# A nanobody against a cyanobacterial MerR family protein

The starting design is a 121-residue nanobody that sits against a mostly helical surface of its target, a MerR family DNA-binding protein from Cyanophyceae. Every structure and binding effect described here is predicted by computer rather than measured.

Target sequence: MSAQDKKLFFIGQIAKLSGISITTIRYYEDLGLIKASGRTDSGFRQFSLKVLSYLEFIKQCQSFGLSLQEIKELFRIYDQQSTLTDETKRRLEDKILMLDNQIEALISLQAELKKLLSERINQ

Starting design: EVQLVESGGGVVQPGGSLRLSCAASGFSFSRYFLYWYRQAAGIERELIASISKDGNAVYVDSVKGRFTISRDNSENTMYLQMNSLRAEDTGLYYCAAERLGFGLFNPPIYWGQGTLVTVSS

Predicted starting complex, target first:
């Protein structure tokens, strides 16, 4: 941890910044999706700002239909270089294809809206 | 291309107020977490205030109740209202922006060049 990453936050501050309830953050910690960076002398959890990256990533993955178990496996691979199960690999490949299709559709929509705007201005 | 520019710094007496602004160009603030840092002479830059994409703010104890961070995504601008200024608030104030949600890649934190705040009688 660099000196610039020394600032720690209580769970209530993380909940406020992430928009995720304290109960849900504790649940994610119990599942091993996130980790507290330490505790105060009084036992209160403290988190580095990096936990916000994990929480935002969890929110995005869930919005695309990944389960918490699938997200946990992604984090284990990232942190520990463990191998994917065949089932998880297949599901991730399917999600990547789904995301590719969504990106293509959004690009096409953006192009259509730009074209419509250009045509209205010229008329 | 990507640029953050702070403004609003100056010299103020103890107990006074200043409002800092941070304007972005080359990207939209709307998907970013935004921060104010300050750096007093001879010490490391410290985070003092954070504001989420949704406008929820968190402060360090030394500024809580005196400083207010806010954002106006339509103007692509973040603000820091500083009240009840003290001598220890003197320093260079930086804005920073970070796009979260891609934890497998650490996108860079964008930094401004800083605006100087001096609190002296």
């Amino acid at each position: 941890m660099s000196a610039q990453d020394k600032k720690l936050f209580f769970i209530g501050q993380i909940a406020k910044l992430s928009g995720i309830s304290i109960t849900t953050i504790r649940y994610y910690e119990d599942l091993g999706l996130i980790k507290a960076s330490g505790r105060t002398d009084s036992g209160f959890r403290q988190f580095s700002l990096k936990v916000l990256s994990y929480l935002e990533f969890i929110k995005q993955c869930q919005s695309f239909g990944l389960s918490l178990q699938e997200i946990k496996e992604l984090f284990r691979i990232y942190d520990q270089q463990s191998t994917l199960t065949d089932e998880t690999k297949r599901r991730l490949e399917d999600k990547i294809l789904m995301l590719d299709n969504q990106i293509e559709a959004l690009i096409s929509l953006q192009a259509e809206l730009k074209k419509l705007l250009s045509e209205r201005i010229n008329q | 291309e990507v640029q953050l520019v702070e403004s609003g710094g100056g010299v103020v007496q103890p107990g006074g107020s200043l409002r800092l602004s941070c304007a972005a160009s080359g990207f939209s603030f709307s998907r970013y977490f935004l921060y104010w840092y300050r750096q007093a002479a001879g010490i490391e830059r410290e985070l003092i205030a954070s504001i989420s994409k949704d406008g929820n703010a968190v402060y360090v104890d030394s500024v809580k109740g005196r400083f207010t961070i806010s954002r106006d995504n339509s103007e692509n601008t973040m603000y820091l209202q500083m009240n009840s200024l003290r001598a220890e608030d003197t320093g260079l104030y930086y804005c920073a922006a970070e796009r979260l949600g891609f934890g497998l890649f650490n996108p860079p934190i964008y930094w401004g060049q800083g605006t100087l705040v001096t609190v002296s009688s």

Numbering is sequential along each chain, not by an antibody scheme. The binder's CDR2 gathers S50, S52 and V58 around target L17, while its K53 forms a salt bridge with target E56. From CDR1, F33 also meets L17, and Y35 rests on target L49. In CDR3, L100 lies across target L52, S53 and E56, and L104 touches target F57. Each variant is compared with the baseline, the best design up to that point.

## 1. S52L+G101I+N106Q

S52L+G101I+N106Q scores far below the baseline. Beforehand, binder S52 rests against target L17, while G101 and N106 only graze the target. The variant cannot be placed reliably, so its contacts are unknown. Added bulk at 52 or 101 may crowd the interface, but no single edit can be blamed.

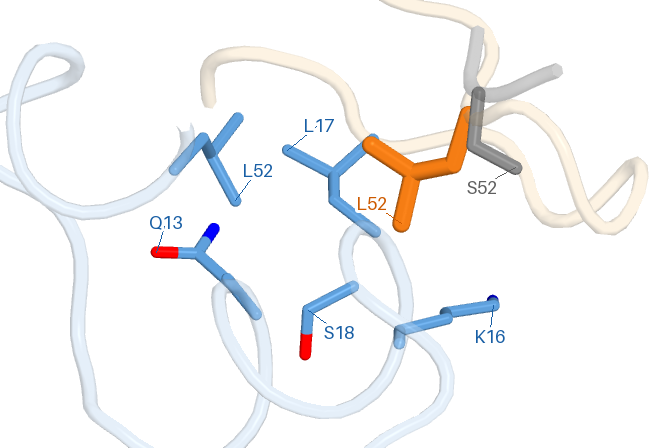
S52L overlaid on the baseline pose near target K16 and L17, with the old side chain gray, the new one orange and target residues blue. Only one of the repeated predictions is pictured each time, with dashes for its possible hydrogen bonds; the description keeps to bonds found in a majority of the models.

## 2. F102L

F102L leaves predicted binding about unchanged and is not kept. The phenylalanine brushes target F57 and Q60, and the leucine brushes only Q60, while binder F105 gains packing against target Y54 and F75. The aromatic ring at 102 appears dispensable.

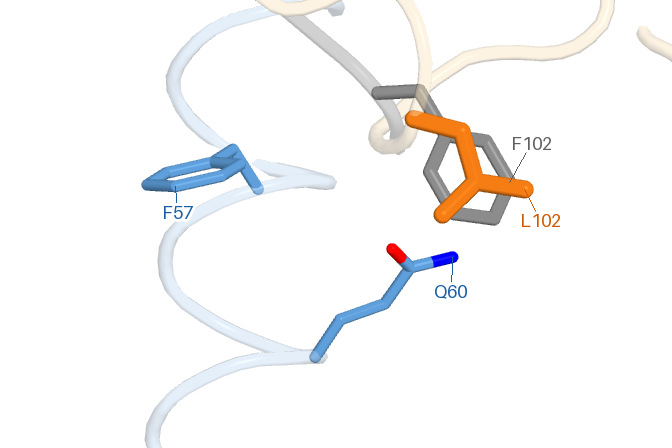
F102L beside target F57 and Q60.

## 3. S52R+V58A+L104V

S52R+V58A+L104V is predicted to impair binding severely. In the baseline, binder V58 nestles among target F9, Q13, K16 and L17, and L104 meets target F57. No dependable pose emerges for the variant. Shortening both side chains plausibly sacrifices hydrophobic contact, while arginine at 52 would bring a long, charged group beside L17.

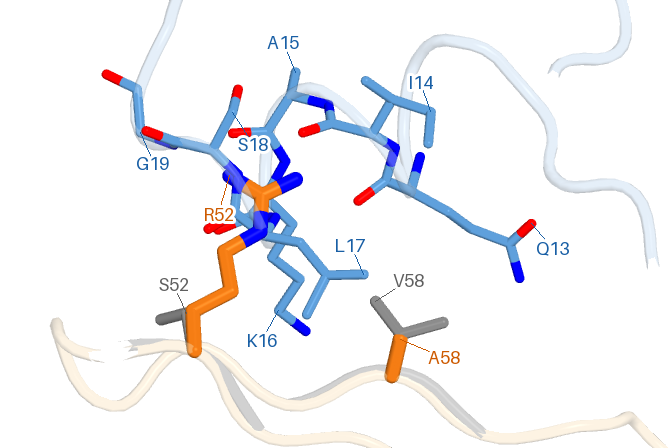
V58A and S52R overlaid on the baseline pose, along target Q13 through G19.

## 4. S52Y+K53H

With S52Y+K53H, the design scores far below the baseline. Its placement is uncertain, leaving only the old contacts as a guide. Tyrosine may not fit where serine meets target L17, and histidine, shorter than lysine and mostly neutral, is unlikely to preserve the salt bridge to target E56.

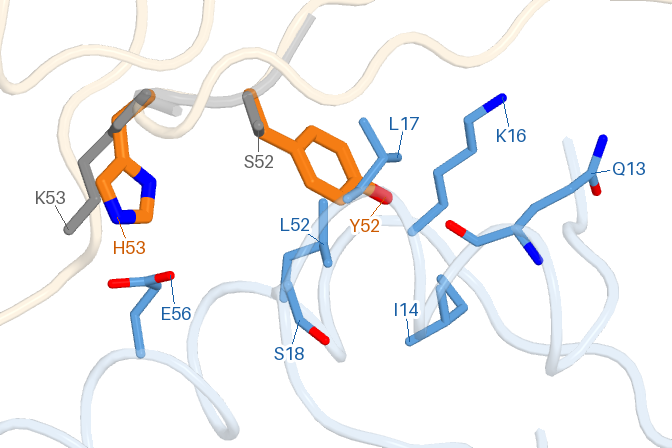
K53H and S52Y superimposed on the baseline pose, near target L17, L52 and E56.

## 5. N56I

N56I is predicted to impair binding. Binder N56 lies against target K16 and hydrogen-bonds to its backbone, whereas the variant has no trustworthy pose. Isoleucine lacks the polar amide and tolerates fewer backbone shapes, so the cost could come from either the contact or the conformation of CDR2.

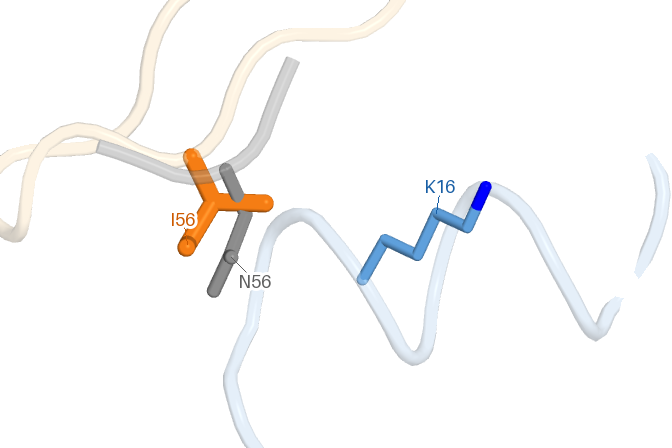
N56I next to target K16.

## 6. V58H+L100P+L104I

The combination V58H+L100P+L104I scores far below the baseline. All three original residues make packing contacts, and the variant cannot be positioned with confidence. Histidine puts a polar ring where valine meets target F9 and L17. Proline may bend CDR3 and give up leucine's reach across target L52, S53 and E56, though the effects cannot be separated.

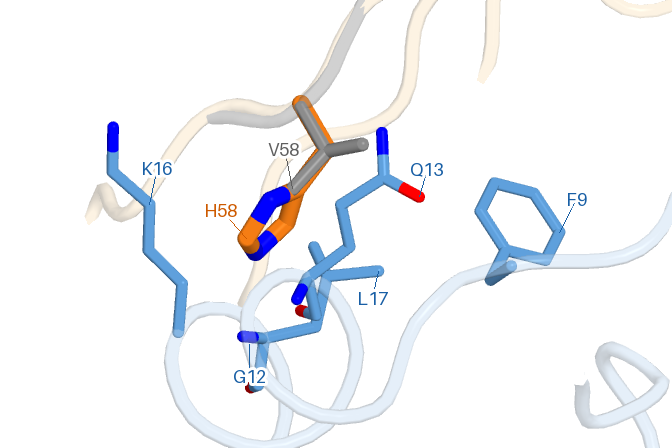
V58H overlaid on the baseline pose among target F9, Q13, K16 and L17.

## 7. F102L+G103N

F102L+G103N is predicted to improve binding, and both edits enter the baseline. Binder L102 now packs against target F57 and Q60, which phenylalanine only skimmed, and L104 gains target F75. Binder N56 loses its hydrogen bond to the K16 backbone, so that bond appears not to be essential.

G103 grazed F57, but N103 makes no lasting contact. Since F102L alone changes little, asparagine probably helps indirectly, perhaps by favoring a loop shape that presents the neighboring leucines to the target.

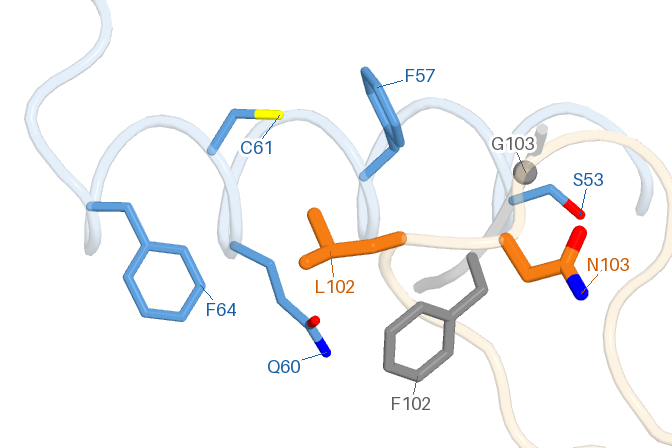
F102L and G103N with target F57, Q60 and F64.

## 8. L102I+F105Y

L102I+F105Y scores level with the baseline and is not adopted. Binder Y105 keeps the contact with target Y78 and adds a hydrogen bond to target D79, and binder L104 also reaches Y78. However, I102 loses target F57 and only brushes Q60. The gains and losses may cancel.

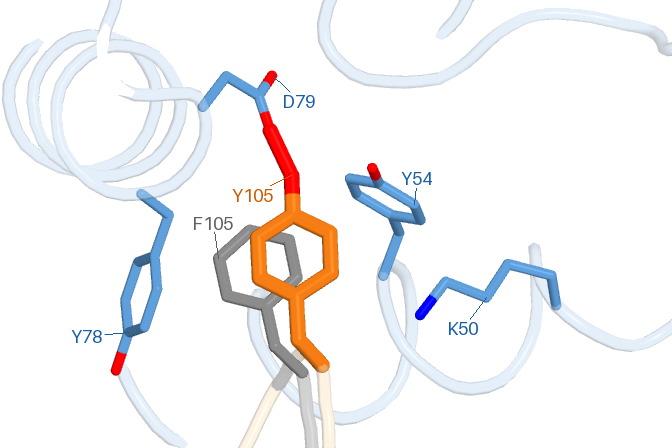
F105Y near target Y54, Y78 and D79.

## 9. V58W+L100K

Predicted binding is greatly impaired by V58W+L100K. No reliable arrangement of the complex is found. Tryptophan may be too large for valine's place by target F9 and L17. Lysine at 100 could in principle pair with target E56, but it also replaces a hydrophobic partner for target L52.

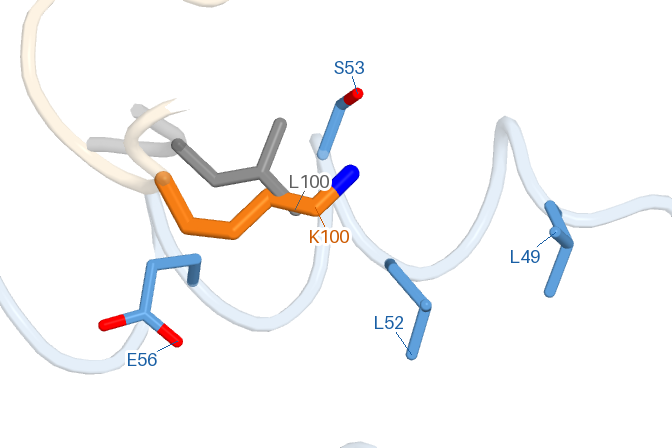
L100K superimposed on the baseline pose beside target L49, L52, S53 and E56.

## 10. S50T

S50T scores above the baseline and is carried forward. Serine touches target L17, while threonine touches both L17 and L49. Its extra methyl group probably fills a little space between these leucines without giving up the hydroxyl. The gain comes even though binder V58 loses contact with target K16.

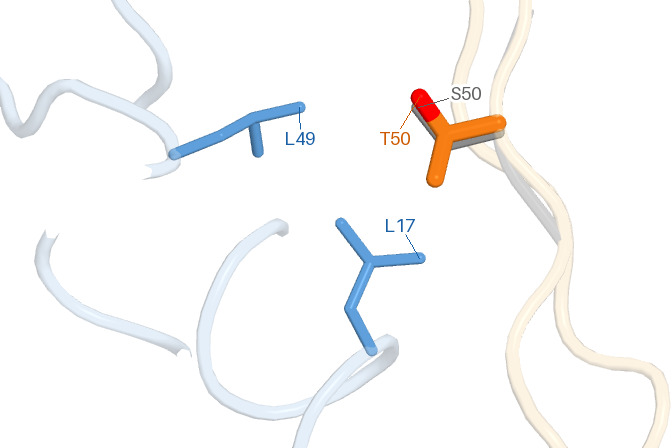
S50T with target L17 and L49.

## 11. L104F

L104F makes little difference to predicted binding, so the baseline stands. Binder L104 by now lies against target S53, Y54, F57 and F75. Phenylalanine retains these and adds Y78. This aromatic patch appears to accept a ring, but the extra contact brings no clear advantage by itself.

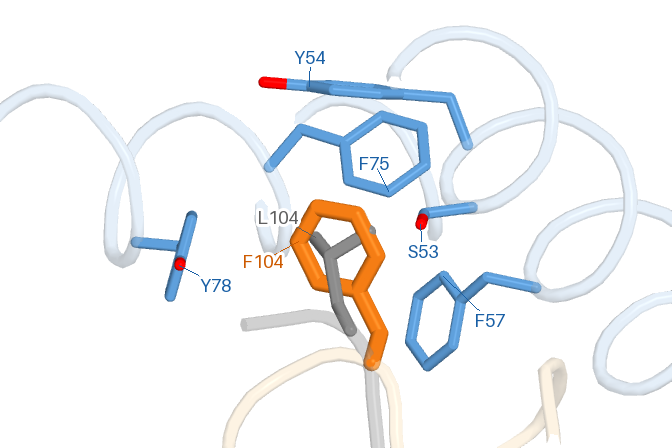
L104F among target S53, Y54, F57, F75 and Y78.

## 12. S52T+L102T+L104D

S52T+L102T+L104D scores far below the baseline. Before the edits, binder L102 lies on target F57, Q60 and F64, with a backbone hydrogen bond to Q60, and L104 occupies the aromatic patch. The new contacts cannot be modelled reliably. Burying aspartate among those rings would probably be costly, although either threonine may contribute.

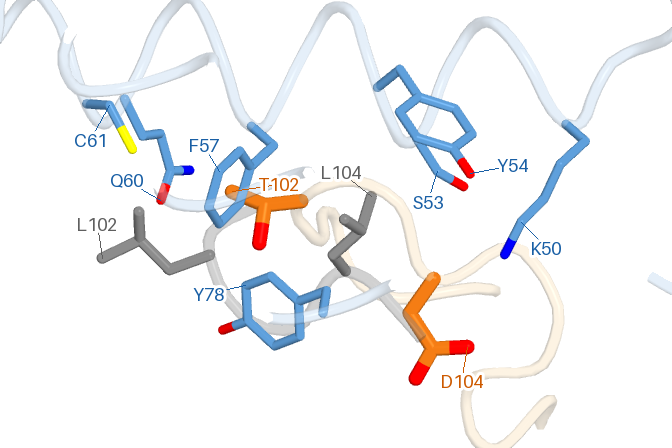
L104D and L102T overlaid on the baseline pose near target Y54, F57, Q60 and Y78.

## 13. F33M

F33M scores about the same as the baseline and is set aside. In this baseline, binder F33 contacts target L52 and E56, whereas methionine contacts L17. One packing arrangement seems to substitute for another of similar value.

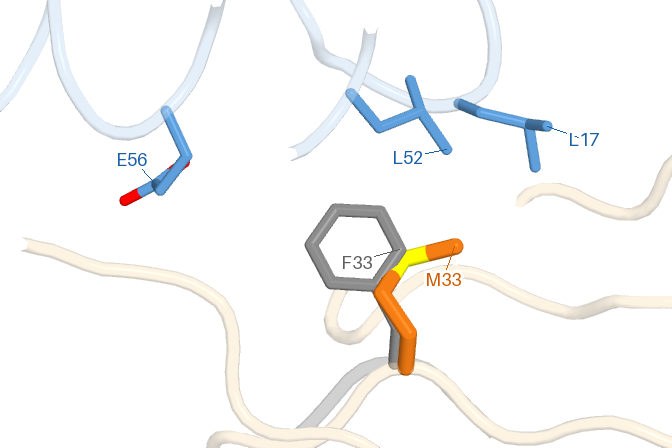
F33M with target L17, L52 and E56.

## 14. S52G+G101L

S52G+G101L is predicted to impair binding sharply. Without a side chain, binder position 52 scarcely reaches target L17. L101 settles against target Q60, but its neighbor L102 loses both its packing and its backbone hydrogen bond there. The new leucine may displace a more useful interaction, though the loss at 52 could matter too.

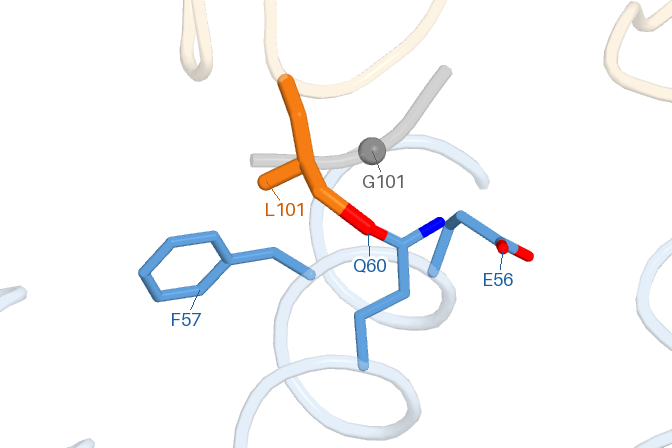
G101L beside target E56, F57 and Q60.

## 15. F33M+L104F+P108L

F33M+L104F+P108L scores above the baseline, and all three edits are kept. As before, M33 trades target L52 and E56 for L17, and F104 adds target Y78. Neither proline nor leucine at 108 holds a steady contact. Elsewhere, binder F105 gains target F57 and L74, and framework E44 forms a salt bridge with target K6.

The first two edits are each neutral alone, so the gain may reflect their combination, a CDR3 freed from proline's constraint, or both. The contacts do not settle which.

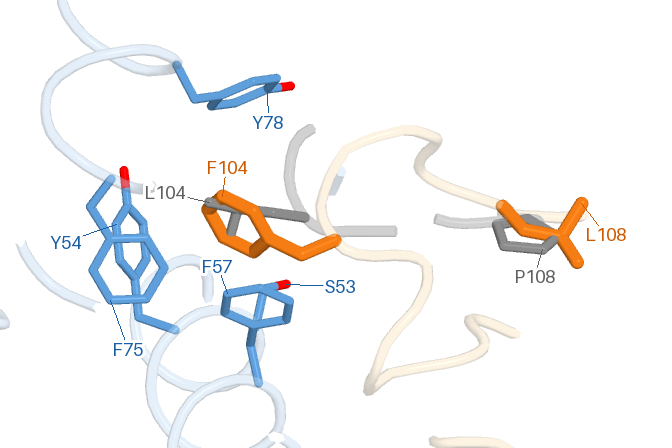
L104F and P108L with target Y54, F57, F75 and Y78.

## What this target wants from a binder

The best design carries F33M+S50T+F102L+G103N+L104F+P108L. It scores far above the start, and its interface is predicted with moderate confidence.

Final design: EVQLVESGGGVVQPGGSLRLSCAASGFSFSRYMLYWYRQAAGIERELIATISKDGNAVYVDSVKGRFTISRDNSENTMYLQMNSLRAEDTGLYYCAAERLGLNFFNPLIYWGQGTLVTVSS

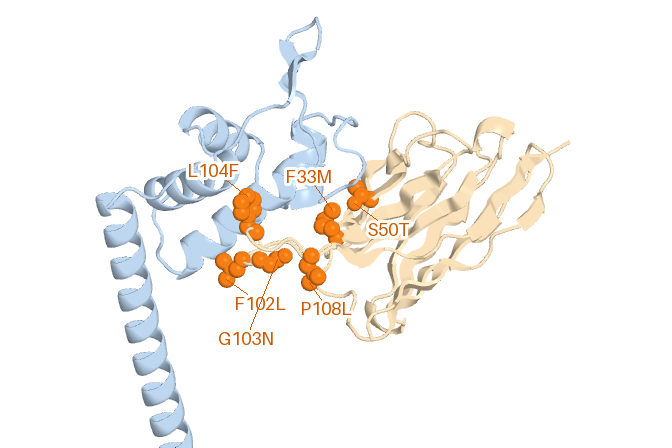
The final complex, with the target pale blue, the binder pale orange and side chains that differ from the start as orange spheres.

Around target F9, L17 and L49, the predictions favor compact binder side chains: threonine at 50, serine at 52 and valine at 58. Every variant that changes 52 or 58 scores far lower, though always with other edits present. Position 33 accepts phenylalanine or methionine, and at 56 asparagine is preferred to isoleucine.

Along the target's helices, the predictions favor a hydrophobic CDR3 face. Binder L100 covers target L52, S53 and E56, and L102 meets F57, Q60 and F64. Leucine or phenylalanine at 104 and an aromatic residue at 105 engage the patch around target F75 and Y78. Binder N103, and possibly L108, seem to help through loop shape. Salt bridges from binder K53, E44 and E46 to target E56, K6 and K7, respectively, complete the modelled interface.

The predictions disfavor combinations that put charge at 100 or 104, proline at 100, or bulk at 52, 58 or 101. They favor modest edits that extend packing while preserving the hydrophobic contacts around target L17 and F57.